Client: Here is the target, a bacterial DUF3303 domain-containing protein: MQFMIVERFKNRDPLPIYRRLRDKGRQMPDGLSYVASWIEPNFDRCFQVMECEIVPVVPSQEVRATIEPLL

And here is the starting minibinder: SRKAALLEVRRALVAQILGSMPSPKVESTIYALEGGKVTLVADLVITRLESDDPDDPTVKAKFTLYRVVDGKKTKIKTKTLRVTEKNVNSISID

Computed backbone of the complex, before any changes:
Amino acid sequence: MQFMIVERFKNRDPLPIYRRLRDKGRQMPDGLSYVASWIEPNFDRCFQVMECEIVPVVPSQEVRATIEPLL
Amino acid sequence: SRKAALLEVRRALVAQILGSMPSPKVESTIYALEGGKVTLVADLVITRLESDDPDDPTVKAKFTLYRVVDGKKTKIKTKTLRVTEKNVNSISID
């Protein structure tokens, strides 16, 4: 399942984003993967596409915590 | 499931934004891409409430989650949390 995220910045400062990406990577949780991203030349908006992979084999405690809000 | 996937996306976005804080306010619009269809599913606004304090390096952030139905936004939750490098990847907003 894919999601597109559009982020709008008030003061358009991209440097902290790039510094953290350089120093820490994307820091994606397991089961969520980066597909692509774009930033406008004027740094007004950033676009990201992410894909969520749902693995059916998880500990029952985690499954219960995840599923209960959906019941 | 869509709800479970959306929670993971929101967690990742919160961690990315708070870890970098590229501006004092970030508005994130989330679309689901299913079967060639684009559906607006959430809007998440993150506002930085405090600058870095030399004596307290933590950041406070205000989170506002909107549900979008038929193009109308309804505020469903507002939280203010203290954010640190230790907890930035574990912050969750329903």

How do they meet?

Consultant: The binder's first strand pairs, backbone to backbone, with the target's strand from Gln2 to Lys10. Its first helix lies over target Phe3, Ile5, Pro29 and Leu32, and binder Glu85 forms a salt bridge with target Arg20. All structures here are models, and every binding effect is predicted from them rather than measured.

Client: What does E8A do?

Consultant: Binder Glu8, in the first helix, only grazes target Pro29 and Leu32. Predicted affinity stays about level, so the starting design remains the current lead. The pose shifts and Ala8 rests against target Phe3, with contacts gained and lost along the helix perhaps cancelling out.

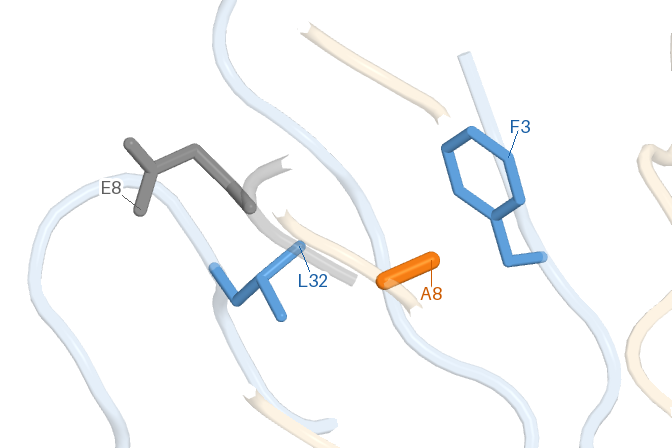
E8A near target Phe3 and Leu32, with the old binder overlaid on the new pose, the old side chain gray, the new one orange and target residues blue. Here and below, any dashes link polar atoms that lie close in one sampled model; some don't hold up in repeat predictions, and the text doesn't count them.

Client: And V9F/S28P?

Consultant: Helix residue Val9 sits against target Phe3, Ile5 and Leu32, while strand residue Ser28 brushes target Ile5, Val6 and Glu7. The calculation disfavors this mutant, which has no reliable pose. Phenylalanine may crowd the site, or proline may disrupt the strand; the two cannot be separated.

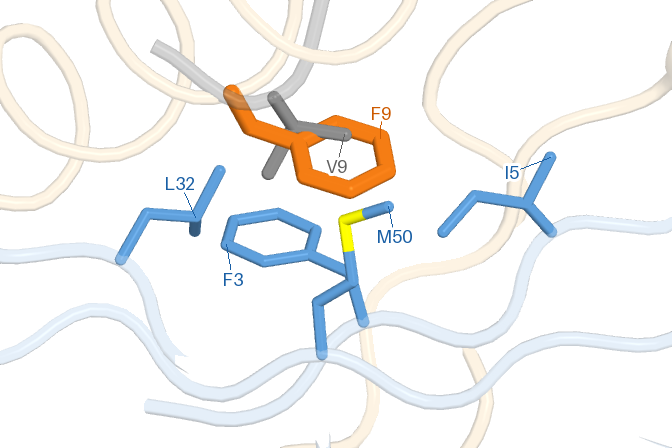
V9F overlaid on the earlier pose, with target Phe3, Ile5, Leu32 and Met50.

Client: What about I17E/S23I?

Consultant: Ile17 in the binder's helix barely reaches target Glu7, and Ser23 in the following loop skims target Phe9, Lys10 and Asn11. The pair is predicted to impair binding. No dependable pose emerges, so repulsion from Glu7 or a strained loop are only guesses.

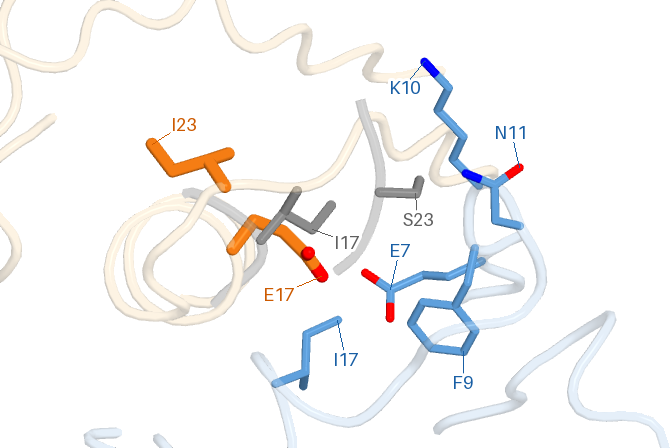
I17E/S23I with target Glu7, Phe9, Lys10, Asn11 and Ile17.

Client: How does E50P fare?

Consultant: Glu50 lies in a binder loop with no lasting target contact. The modelled interaction gets stronger, and this becomes the current lead. Pro50 makes no steady contact either, but binder Ala15 gains backbone hydrogen bonds to target Arg20 and Gln27, while Gly19 loses its bond to Arg20. Proline may stiffen the loop, an indirect effect at most.

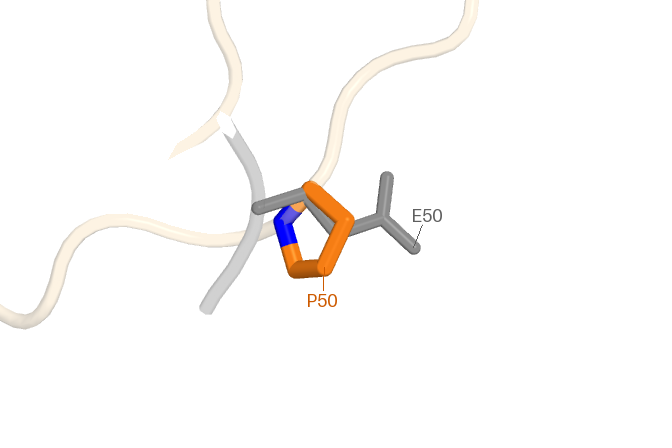
E50P, with no target residue close enough to draw.

Client: What happens with E8A/M21L?

Consultant: Binder Glu8 now rests on target Pro29, and Met21, at the helix's end, has no steady partner. The calculation shows little difference, and neither edit is kept. Ala8 still meets Pro29 and Leu21 finds no partner, so the contacts hardly change.

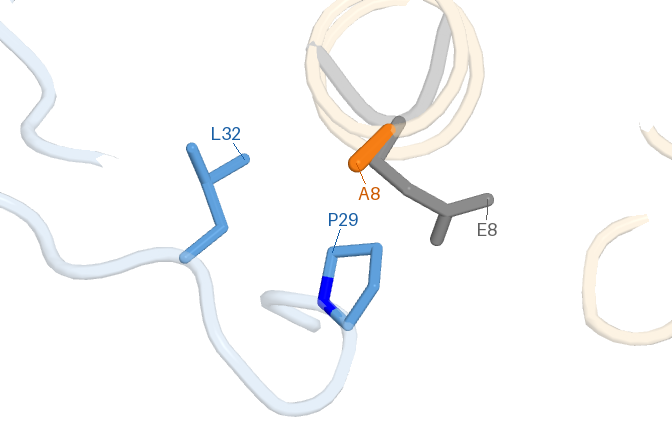
E8A with target Pro29 and Leu32.

Client: And S28G?

Consultant: Binder Ser28 lightly touches target Ile5, Val6 and Glu7 from the middle of the paired strand. Predicted affinity falls sharply, and the models offer no trustworthy pose. Glycine's flexibility probably loosens a strand that needs to stay extended.

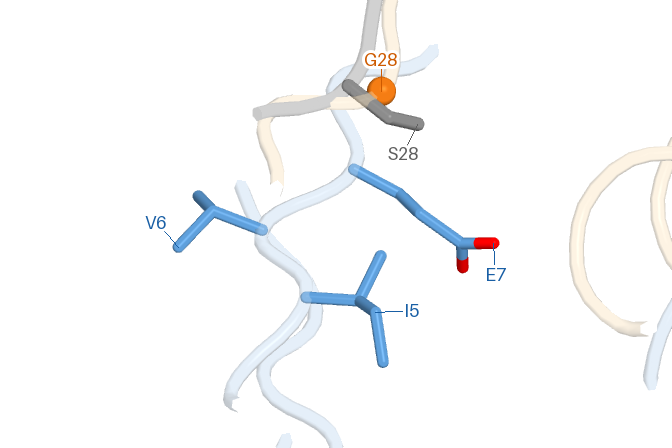
S28G with target Ile5, Val6 and Glu7.

Client: What about E27K/E34L?

Consultant: On that strand, Glu27 pairs through its backbone with target Arg8, and Glu34 grazes target Met1. Together the edits are expected to hurt, so both are dropped. Lys27 keeps the pairing, and Leu34 has no stable contact. Binder Ser28 gains a hydrogen bond to target Glu7, but Ala15 loses its bond to Gln27. Lysine beside Arg8 could be repulsive, though neither edit is isolated.

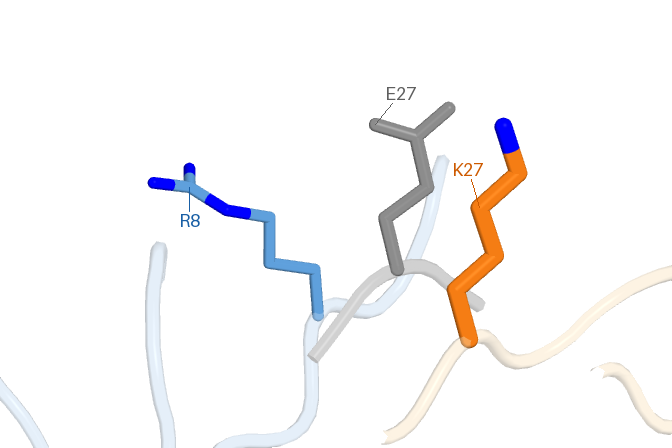
E27K with target Arg8.

Client: And E8A alone on the current lead?

Consultant: Binder Glu8 leans on target Pro29. Predicted binding is essentially unchanged, and glutamate stays. Ala8 only brushes Pro29 and Leu32, suggesting that the longer side chain adds little in this pose.

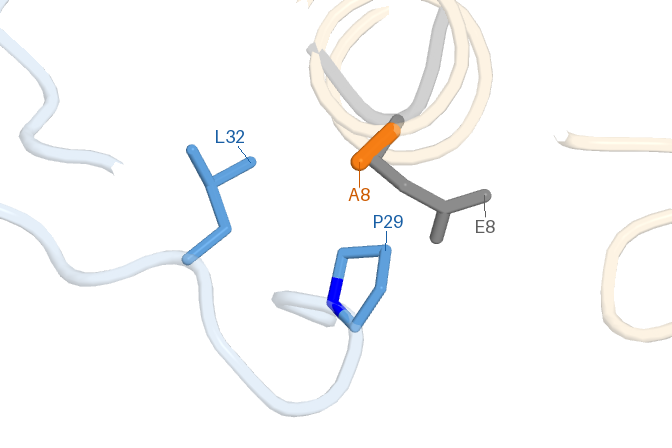
E8A with target Pro29 and Leu32.

Client: What does E85R do?

Consultant: Binder loop residue Glu85 forms salt bridges with target Arg20 and Lys24. The modelled interaction is about as strong as before, and the current lead stands. Arg85 has no steady target contact, and some helix contacts rearrange. Those bridges may be worth little, as is common for charges exposed to water.

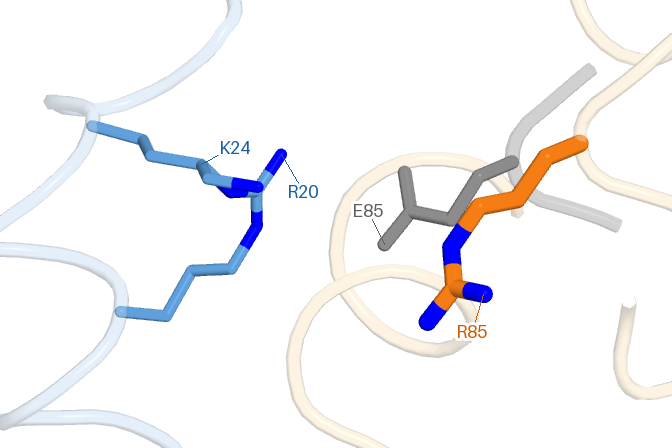
E85R with target Arg20 and Lys24.

Client: How about P22E/L33F?

Consultant: Binder loop residue Pro22 lies against target Phe9 and Ile17, with a backbone hydrogen bond to Asn11. Strand residue Leu33 pairs with target Gln2 and contacts Gln2 and Met4. This mutant is favored by the calculation and becomes the current lead.

Glu22 forms a salt bridge with target Arg20, while Phe33 keeps Gln2 but leaves Met4. The pose shifts: binder Glu8 reaches target Met1 and Cys52, and Arg11 bonds to the backbone of target Asp30, as binder Arg2 and Ala5 lose contacts. Charge pairing could contribute, but neither edit can take sole credit.

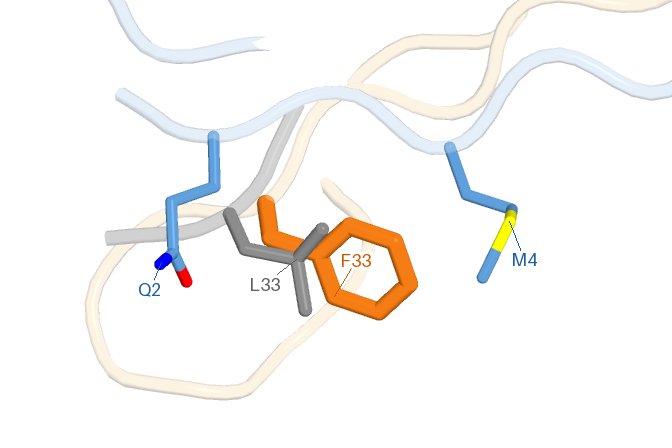
L33F with target Gln2 and Met4.

Client: And S28N?

Consultant: Binder Ser28 still only skims target Ile5, Val6 and Glu7. Predicted affinity rises, so Asn28 joins the current lead. It settles against Ile5, and binder Val26 gains contact with target Glu7 and Ile17. A somewhat larger side chain seems to fill space while keeping the backbone behavior that glycine or proline would alter.

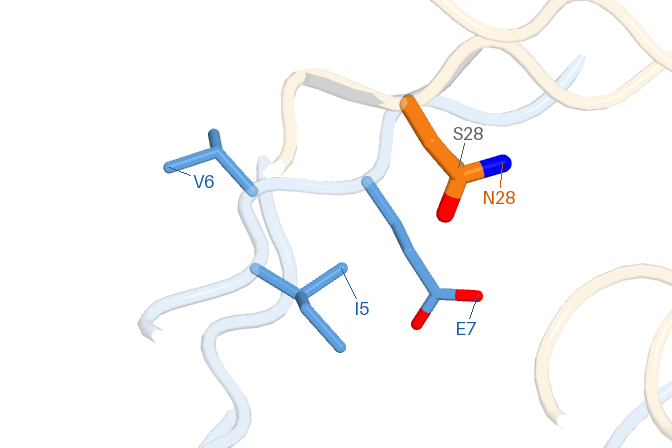
S28N with target Ile5, Val6 and Glu7.

Client: What about S23A?

Consultant: Ser23, in the loop before the binder's paired strand, now grazes target Pro16 and Ile17. The edit is predicted to impair binding severely and is discarded. Ala23 meets target Asn11, and the pose shifts, restoring the old contacts of binder Arg2 and Ala5 at the expense of the newer ones of Glu8 and Arg11. Serine's hydroxyl may help shape this loop.

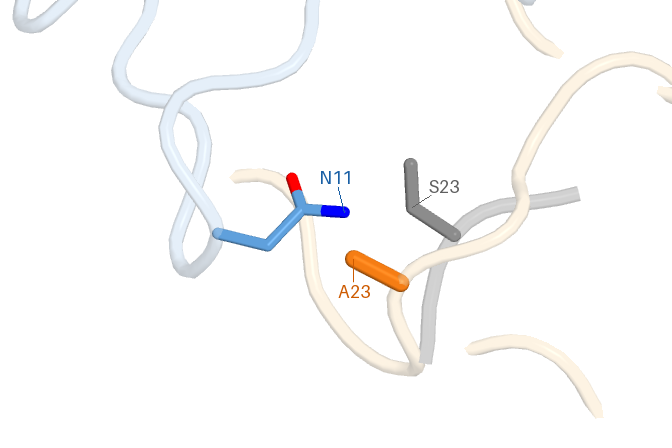
S23A with target Asn11, the old binder overlaid on the new pose.

Client: And K25E?

Consultant: Lys25 begins the binder's strand, lying against target Lys10 and pairing with its backbone. The modelled interaction gets much weaker, so lysine stays. Glu25 keeps those contacts and adds a salt bridge to Lys10, yet the helix slips back to its older contacts. That shift apparently costs more than the bridge provides.

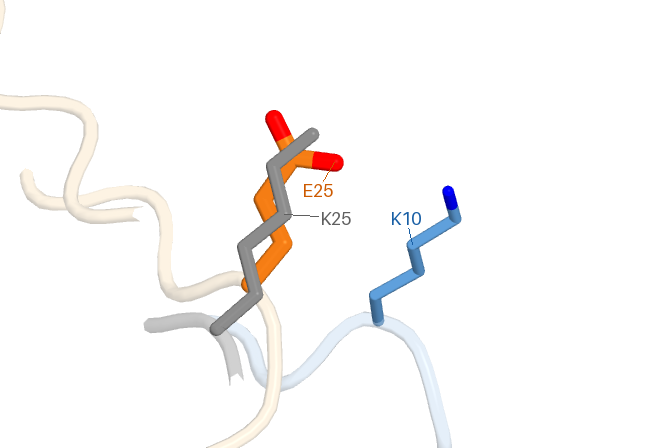
K25E with target Lys10.

Client: What does G19S do?

Consultant: Gly19, late in the binder's helix, sits just within reach of target Ile17 and Arg20. The calculation is indifferent, and the edit is not kept. Ser19 merely brushes those residues and Glu7, so it seems to fit without adding much.

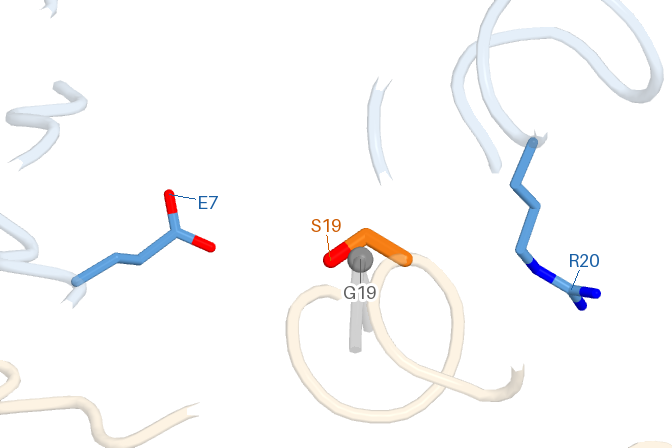
G19S with target Glu7 and Arg20.

Client: How about N89Y?

Consultant: Asn89 sits in a binder loop with no consistent target contact. This mutant is strongly disfavored by the calculation and has no reliable pose. Interface contacts do not explain it; tyrosine might disturb the binder's own fold.

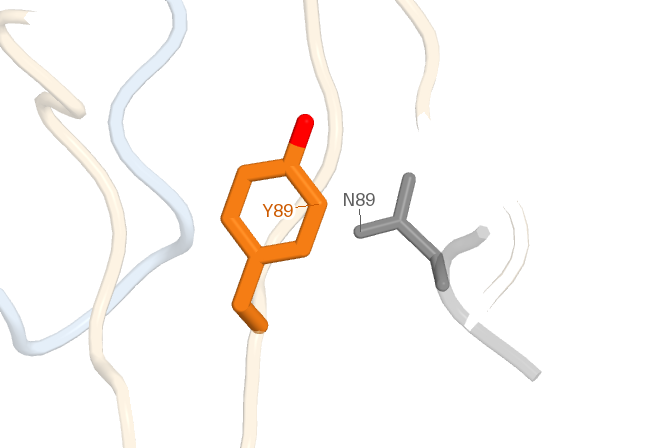
N89Y overlaid on the earlier pose, with no target residue close enough to draw.

Client: And M21L alone?

Consultant: Binder Met21 now lies against target Arg20. The edit is expected to hurt considerably, so methionine stays. Leu21 scarcely reaches Arg20. Methionine's longer, flexible chain may matter once that contact exists, which would explain why leucine is tolerated alongside E8A in the earlier pose.

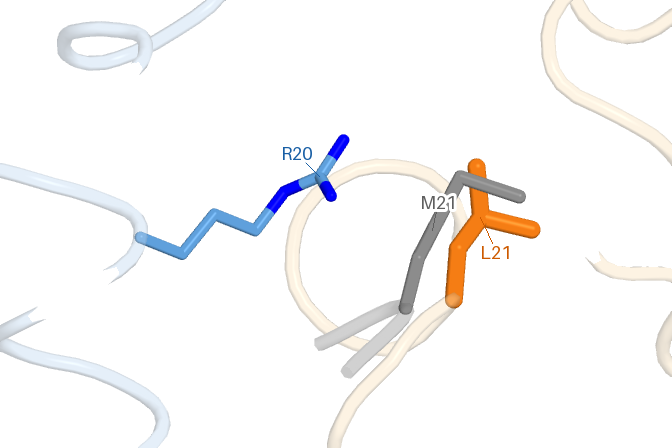
M21L with target Arg20.

Client: Which design comes out best?

Consultant: The one carrying P22E/S28N/L33F/E50P, with a confidently modelled interface and far better predicted binding than the start: SRKAALLEVRRALVAQILGSMESPKVENTIYAFEGGKVTLVADLVITRLPSDDPDDPTVKAKFTLYRVVDGKKTKIKTKTLRVTEKNVNSISID

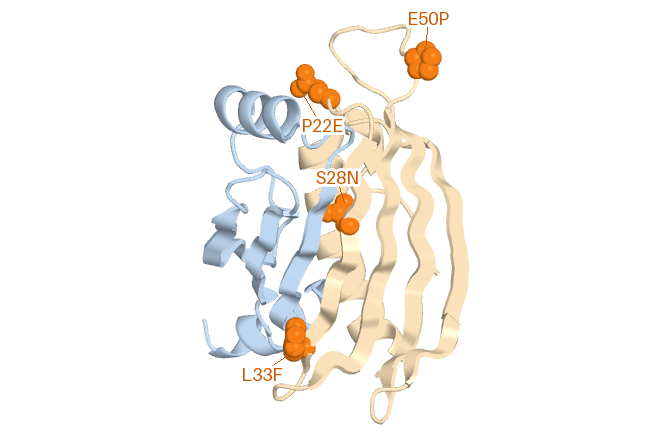
The final complex, with the target pale blue, the binder pale orange and side chains that differ from the start as orange spheres.

Client: So what does this target want from a binder?

Consultant: The predictions favor a strand whose residues 25, 27, 29, 31 and 33 pair with target Lys10, Arg8, Val6, Met4 and Gln2. Between them, nonpolar Val26, Ile30 and Ala32 cover target Phe9, Ile17, Ile5, Phe3 and Met1, and asparagine at 28 reaches Ile5. On the helix, small Ala12 and Ala15 fit against target Phe3 and Pro29, while polar Glu8, Arg11 and Gln16 supply hydrogen bonds. Near target Arg20, the predictions favor flexible Met21 and acidic Glu22, the latter assessed only with Phe33. Away from the interface, they prefer proline at 50.

They argue against glycine at 28, alanine at 23, glutamate at 25, tyrosine at 89 and, in the final pose, leucine at 21. The pairs V9F/S28P, I17E/S23I and E27K/E34L are also disfavored. A salt bridge alone is a poor guide here: keeping the strand paired and the helix in its final position appears to matter more.